Substitutions in a minibinder against a bacterial peroxiredoxin

Target, bacterial peroxiredoxin: MTKKMSLVVFSGTADRLQAAATIAAGEAAMGVETHIFLTFWGLTALRTSELGNPRPLPAEYGAQTEALRTLMQEKNVPPWHEVLRQASDIGDVHVHACAMTADLMGIGKEDLDPMVEDVIGVGRFIELADDGQILFI

Starting binder: SPDITEEDFEELMLVLIEAAENGELKKIKTPEDLLDAIRKYMGDEMAPHLADFVRKNFDSIMN

Predicted complex (target, then binder):
């Protein structure tokens, strides 16, 4: 049975972006058709101008932010966007930008990492995700 | 300003997911159809709150 999994990436915090990328990589390895829908802070995190900027942890984990960065560096954990890009390069993983939030934030497709395939509405995304599971991160 | 909150966006997403599960997503062809769906799945108070946003942004929400 071929499964379809879709992720709505709303959050722009380091922990949630890394989790979304890790799930996408696992789905790519399993041959699962995967759709990533970047909205709001997930969308702004994939602007080319933002890729060099560190992402914060949520405020309740703020005291752990620097320790986590150090640990990830020491353990050679790849950046979330490199994990996601590789998943989209070699797996059945498709990255979409939300047209509504792109319009609200003044973001064009040319501002986004090339892994972003297109800019589509929520309605179109749900059509692509139909017959599968949708996770909200 | 007519901006919506993160919570408003989440609720709008949930309305569209519910419509799709009930075979109704294709029936949403106008802003008023979307506002009707919002009333159906989220109750009467949410639709007036989102009405201006939905009318202004219908195409980017759906397509």
């Amino acid at each position: 049975m071929t499964k379809k999994m879709s992720l709505v990436v709303f959050s722009g915090t380091a922990d949630r972006l890394q989790a979304a990328a890790t799930i996408a990589a696992g789905e790519a390895a399993m041959g699962v058709e995967t759709h990533i829908f970047l909205t709001f802070w997930g969308l702004t995190a994939l602007r080319t101008s933002e890729l060099g900027n560190p992402r914060p942890l949520p405020a309740e984990y703020g005291a752990q932010t620097e320790a986590l960065r150090t640990l990830m560096q020491e353990k050679n954990v790849p950046p979330w966007h490199e994990v996601l890009r590789q998943a989209s390069d070699i797996g059945d993983v498709h990255v979409h930008a939300c047209a509504m939030t792109a319009d609200l934030m003044g973001i064009g497709k040319e501002d986004l990492d090339p892994m972003v395939e297109d800019v589509i509405g929520v309605g179109r995304f749900i059509e692509l995700a139909d017959d599968g599971q949708i996770l909200f991160i | 300003s007519p901006d919506i909150t993160e919570e408003d966006f989440e609720e709008l997403m949930l309305v569209l997911i519910e419509a799709a599960e009930n075979g109704e997503l294709k029936k949403i062809k106008t802003p008023e159809d979307l506002l009707d769906a919002i009333r159906k799945y989220m109750g009467d108070e949410m639709a007036p709150h989102l009405a201006d946003f939905v009318r202004k942004n219908f195409d980017s929400i759906m397509n």

Every structure and outcome here was computed, and none came from a binding measurement.

Design 1. F9H/N63Q made predicted binding far weaker. In the binder's first helix, F9 had nestled among target F10, T39, F40, C98, M100 and V122, whereas H9 reached only F40 and M100. At the C-terminus, Q63 lost the backbone hydrogen bond that N63 had made with target G121. The smaller, more polar histidine probably suited the largely nonpolar pocket poorly, though either substitution could have contributed.

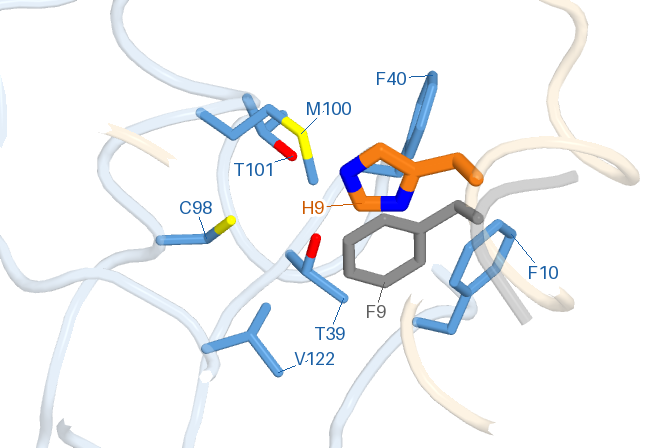
F9H, with the old side chain in gray, the new one in orange, and target residues including F10, F40, M100 and V122 in blue. These views use one predicted model apiece and draw its polar contacts as dashes; the description keeps to bonds found in a majority of the models.

Design 2. With D3I/M13I, predicted affinity was about unchanged, and the starting binder remained the baseline. D3, in the N-terminal loop, had only grazed target L104, and I3 found no lasting partner. In the first helix, I13 traded methionine's contacts with target V8, F37 and V122 for one with F136, so it still lay against a hydrophobic surface.

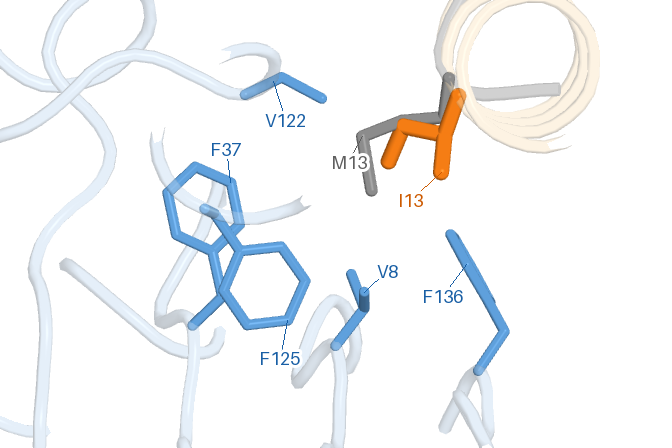
M13I beside target V8, F37, V122, F125 and F136.

Design 3. The modelled interface deteriorated sharply with E6T/L12P, both in the first helix. T6 still touched target F10 but lacked the hydrogen bond from E6 to target W41. Neither L12 nor P12 held a steady contact, yet binder F9 slipped away from target T39, C98 and V122. Proline may have distorted the helix, an effect that could not be separated from the lost bond.

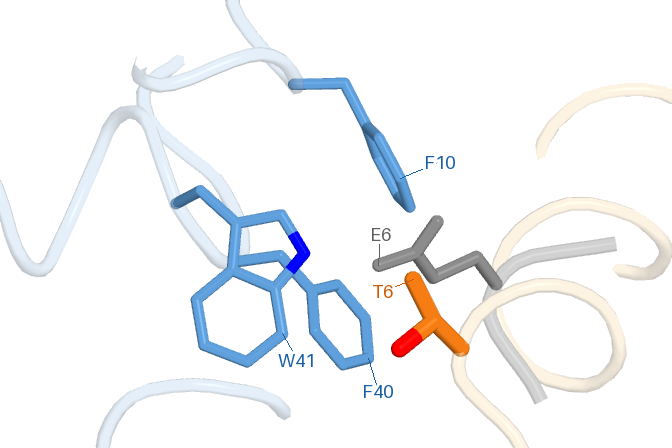
E6T near target F10, F40 and W41.

Design 4. D3A left predicted binding essentially as it was and was not kept. Alanine gave up the aspartate's glancing contact with target L104, suggesting that this loop position contributed little.

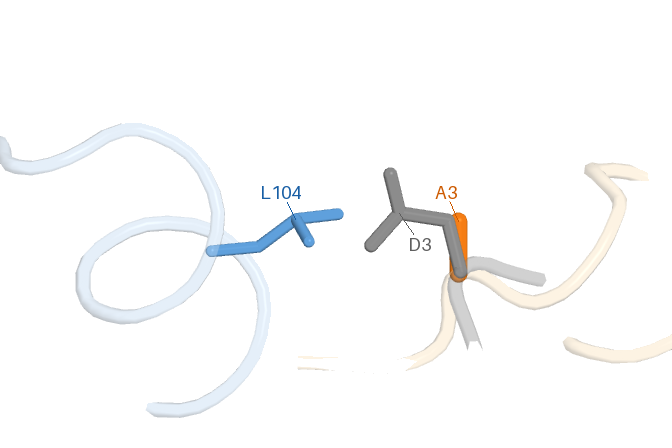
D3A with target L104.

Design 5. E6D/L16Y came out far behind in the prediction. E6 had hydrogen-bonded to target W41, and L16, further along the first helix, had rested on target V122 and I126. Aspartate has less reach and tyrosine adds bulk and a hydroxyl, but the variant could not be placed reliably on the target, so the cause stayed open.

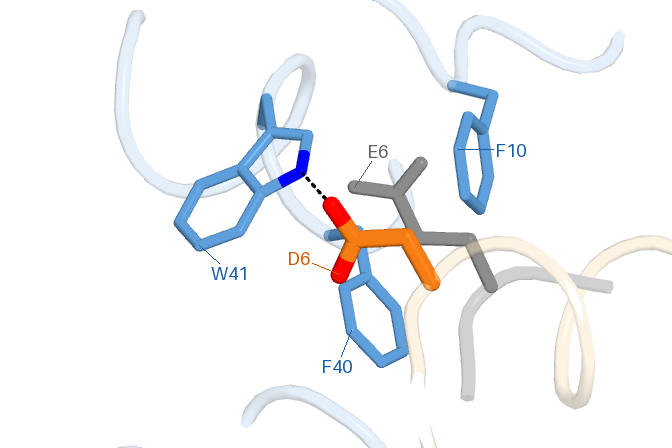
E6D alongside target F10, F40 and W41.

Design 6. E6Y/N63V was expected to hurt binding. Y6 stayed against target F10 without hydrogen-bonding to W41, while V63 preserved the backbone bond to target G121. Binder I61 also lost contact with target M100. The missing W41 bond was a plausible cause, although the pair was not separated.

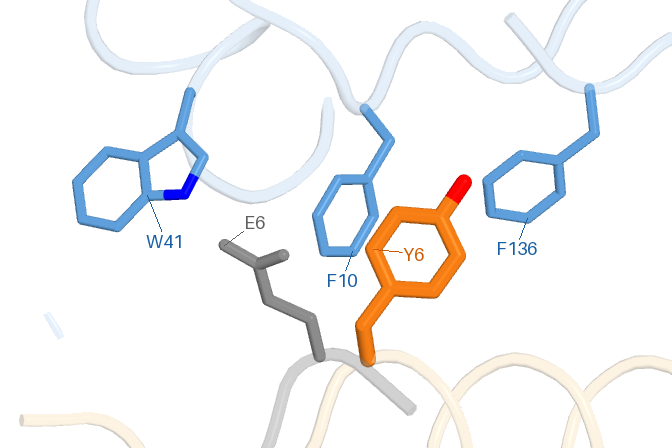
E6Y with target F10, W41 and F136.

Design 7. Predicted affinity was lower for F9L/M13F. L9 retained only target F40 and M100 from the pocket that F9 had filled, while F13 met the same target V8, F37 and V122 as methionine. The contacts pointed to an underfilled pocket at position 9, without establishing what F13 did alone.

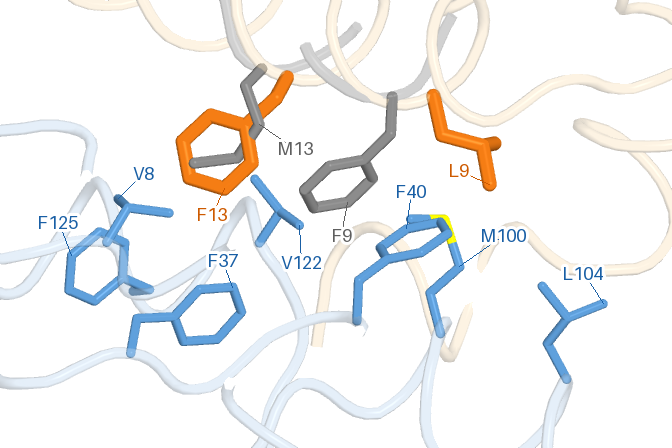
M13F and F9L among target V8, F37, F40, M100, V122 and F125.

Design 8. M62A, near the end of the binder's third helix, made predicted binding much weaker, and no dependable bound arrangement emerged. M62 had formed a backbone hydrogen bond with target R124. Alanine can make that bond too, so the known contact did not explain the loss; the methionine side chain may have helped hold this segment in place.

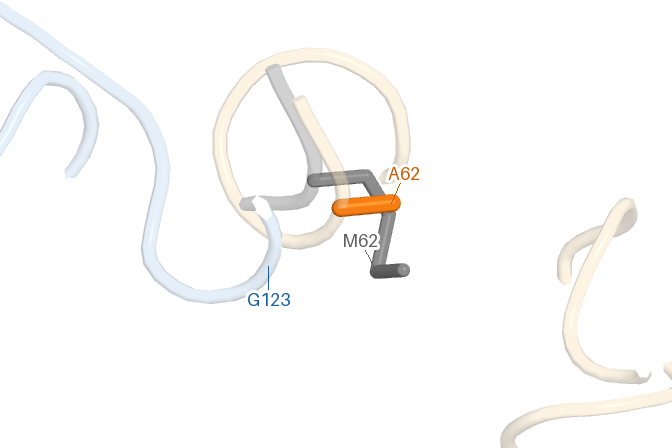
M62A next to target G123.

Design 9. A20Q improved the modelled interface and became the baseline. A20, in the first helix, had only brushed target I126. Q20 lay against both I126 and D130 and hydrogen-bonded to D130. Glutamine seemed well matched to this boundary, with methylene groups to cover the isoleucine and an amide to donate to the carboxylate.

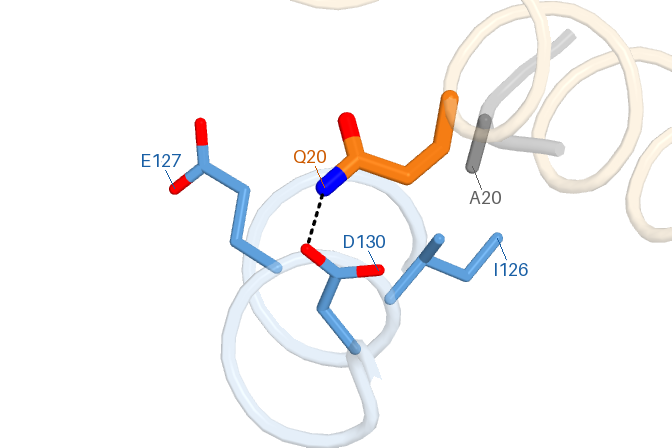
A20Q with target I126, E127 and D130.

Design 10. F9L on its own came out behind the new baseline in the prediction. L9 kept target F10, T39 and F40 but lost C98, M100 and V122, and the bond between binder E6 and target W41 disappeared as well. Leucine was apparently too small to span the pocket as the phenyl ring had.

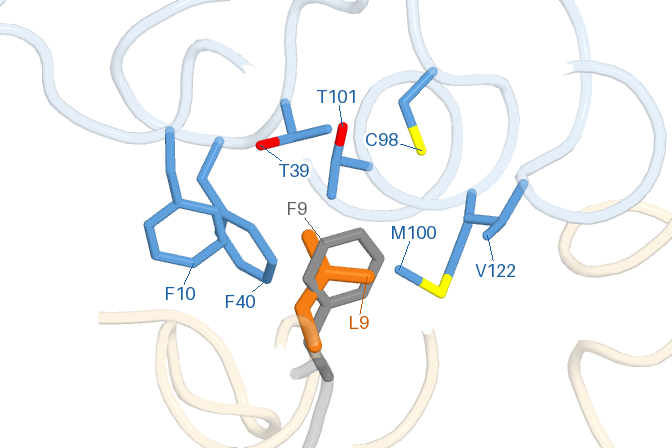
F9L amid target F10, T39, F40, C98, M100 and V122.

Design 11. Predicted binding was stronger with F53Y/I61V, and both third-helix substitutions joined the baseline. Y53 remained on target M100 but no longer touched L104. V61 kept isoleucine's contact with M100 and its backbone bonds to target V122 and G123. Binder S60 gained a hydrogen bond to target D103, but that bond had also appeared in designs 1 and 6, which fell behind. The contacts thus gave no clear explanation, and neither substitution could be credited alone.

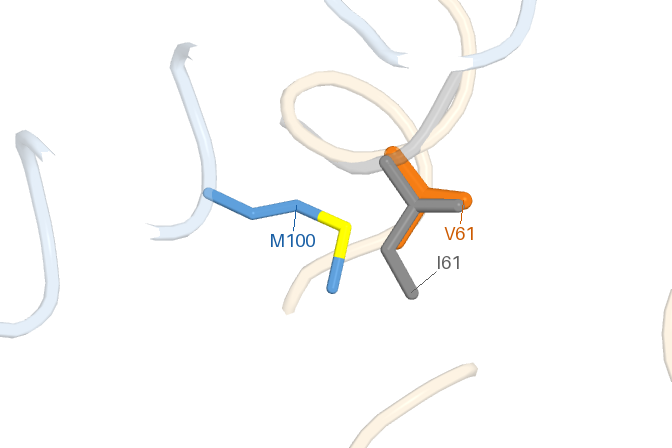
I61V beside target M100.

Design 12. M62T lowered predicted affinity greatly and left the binder without a reliable placement. In the baseline, M62 lay over target G123 as well as bonding to the R124 backbone. Glycine leaves an exposed patch that a long, flexible side chain can cover, and threonine, like alanine earlier, was probably too short to do so.

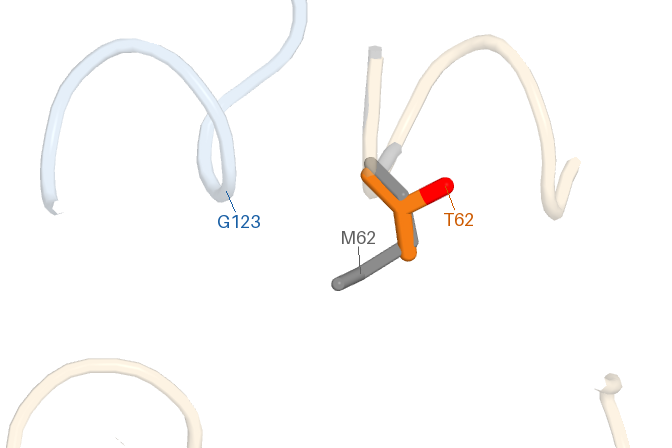
M62T with target G123.

Design 13. The modelled interface deteriorated with E6R/F9H. R6 touched target F10 but lost F40 and the W41 bond, consistent with arginine being unable to accept a hydrogen bond from the indole NH. H9 occupied much of the pocket this time, although it missed target T101 and V122. Either change could have been responsible.

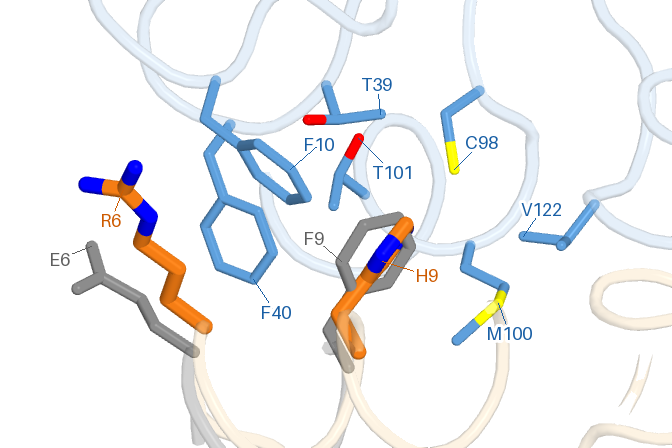
F9H and E6R with target residues including F10, F40, M100 and V122.

Design 14. F9L/S60L came out level with the baseline in the prediction and was not carried forward. L9 held target T39, F40 and M100 but lost C98, T101 and V122. In the third helix, L60 rested against target D103, giving up serine's hydrogen bond to it and the contacts with A99 and M100. Binder L12 also reached target M100. Since F9L alone had been unfavorable on an earlier baseline, S60L may have offset it.

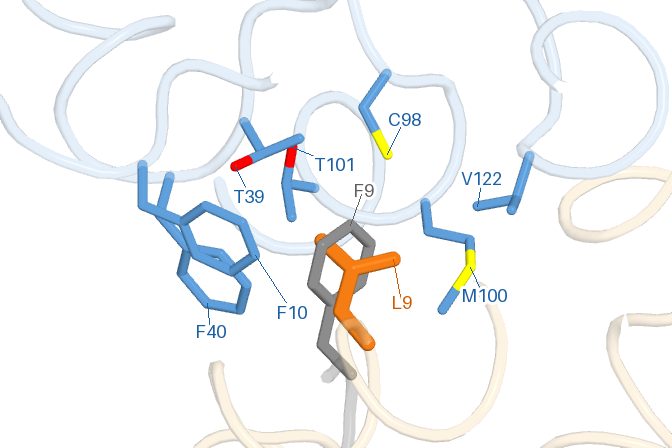
F9L surrounded by target T39, F40, C98, M100, T101 and V122.

Design 15. M13R/Y53I was expected to hurt binding severely, and no trustworthy complex was obtained. M13 had sat among target V8, F37, V122 and F136, and Y53 against target M100. Burying a charged arginine in that hydrophobic patch would likely be costly, though removing the ring at position 53 may also have mattered.

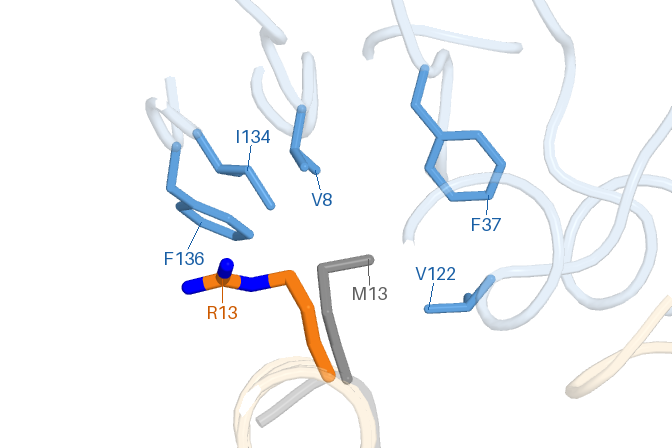
M13R facing target V8, F37, V122, I134 and F136.

Design 16. M13F/S60L raised predicted affinity and became the baseline. F13 kept target V8, F37 and V122 and exchanged F136 for F125, while binder I17 lost target I134. L60 again lay against target D103 without a hydrogen bond. An aromatic ring plausibly suited the phenylalanine-rich patch, but neither substitution was tested alone. Each had previously been paired with F9L, which may have masked a benefit.

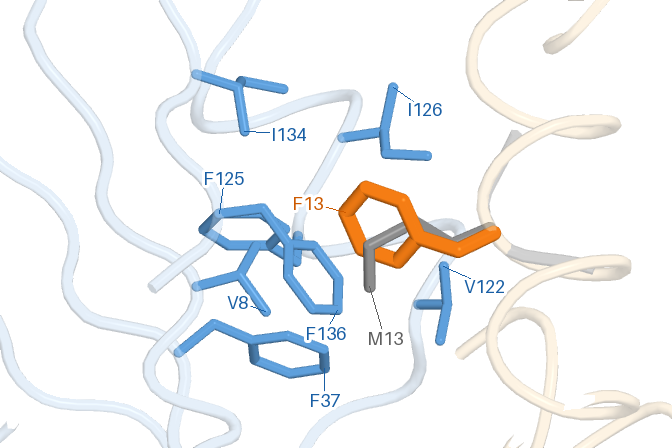
M13F among target residues including V8, F37, V122, F125 and F136.

Design 17. Predicted binding was far weaker after F9N/F13M. Of the broad pocket around F9, the small, polar N9 touched only target F40. M13 lost target F125 and picked up F10 and F136, and binder E10 and I17 also gained contacts. Because methionine had served at position 13 in earlier baselines, the emptied pocket was the likelier source of so large a loss.

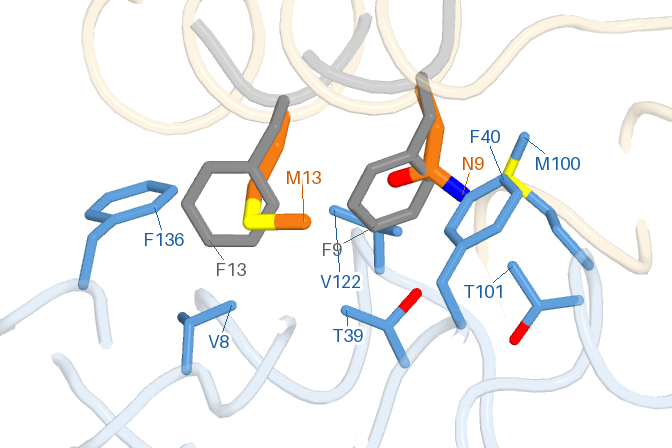
F9N and F13M with target residues including V8, F40, M100, V122 and F136.

Design 18. E6D/L12V came out behind in the prediction. D6 stayed against target F10 and F40 but made no bond to W41, presumably because its carboxylate fell short. V12 lost the contact that L12 had made with target M100. Both shortened side chains gave something up, and their effects were not separated.

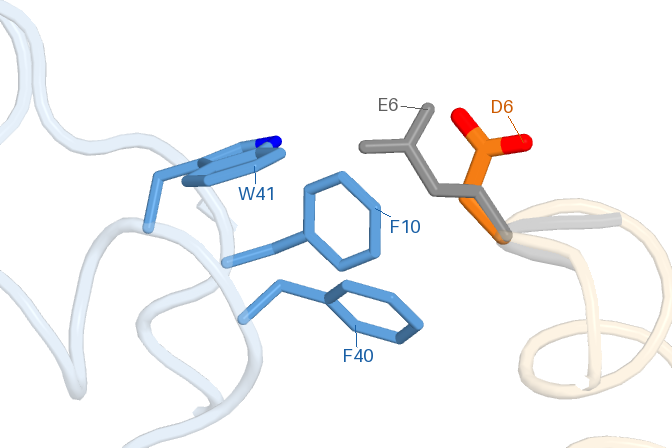
E6D close to target F10, F40 and W41.

Design 16 was the best overall, carrying M13F/A20Q/F53Y/S60L/I61V. It came out far ahead of the starting binder in the prediction, with a confidently modelled interface.

Final binder: SPDITEEDFEELFLVLIEAQENGELKKIKTPEDLLDAIRKYMGDEMAPHLADYVRKNFDLVMN

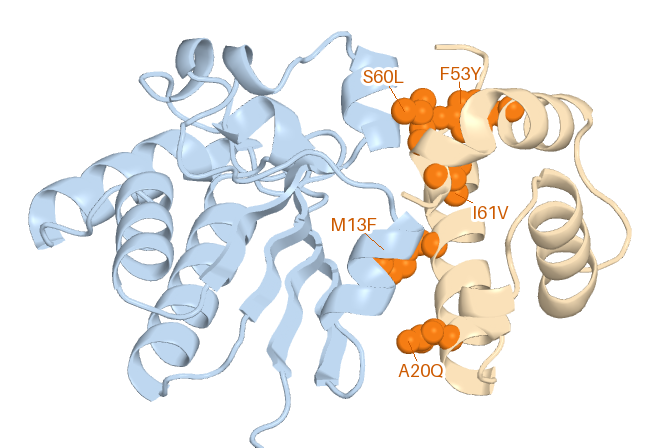
The final complex, with the target in pale blue, the binder in pale orange and the side chains that differ from the start as orange spheres.

The predictions favored a first helix with a hydrophobic core of contacts and a hydrogen bond toward each end. Binder F9 filled the pocket lined by target F10, F40, M100 and V122, and no smaller or more polar replacement came out ahead. Position 13 suited a nonpolar side chain against target V8, F37 and V122, with phenylalanine in the best design. Binder L12 covered target M100, while L16, I17 and L25 covered target V122 and I126. At the ends, binder E6 reached target W41 and Q20 reached target D130. Every design that replaced E6 fell behind, though always with a second substitution, whereas A20Q was a gain on its own.

In the third helix, the predictions favored Y53 and V61 against target M100 and L60 against target D103, each introduced as part of a pair. Binder V61 and M62 supplied backbone bonds to target V122, G123 and R124, and position 62 appeared to need a long side chain over G123. The clearest changes to avoid were alanine or threonine at 62 and shrinking F9. Arginine at 13, proline at 12 and tyrosine at 16 were also suspect, on evidence from paired substitutions only, while position 3 seemed to matter little.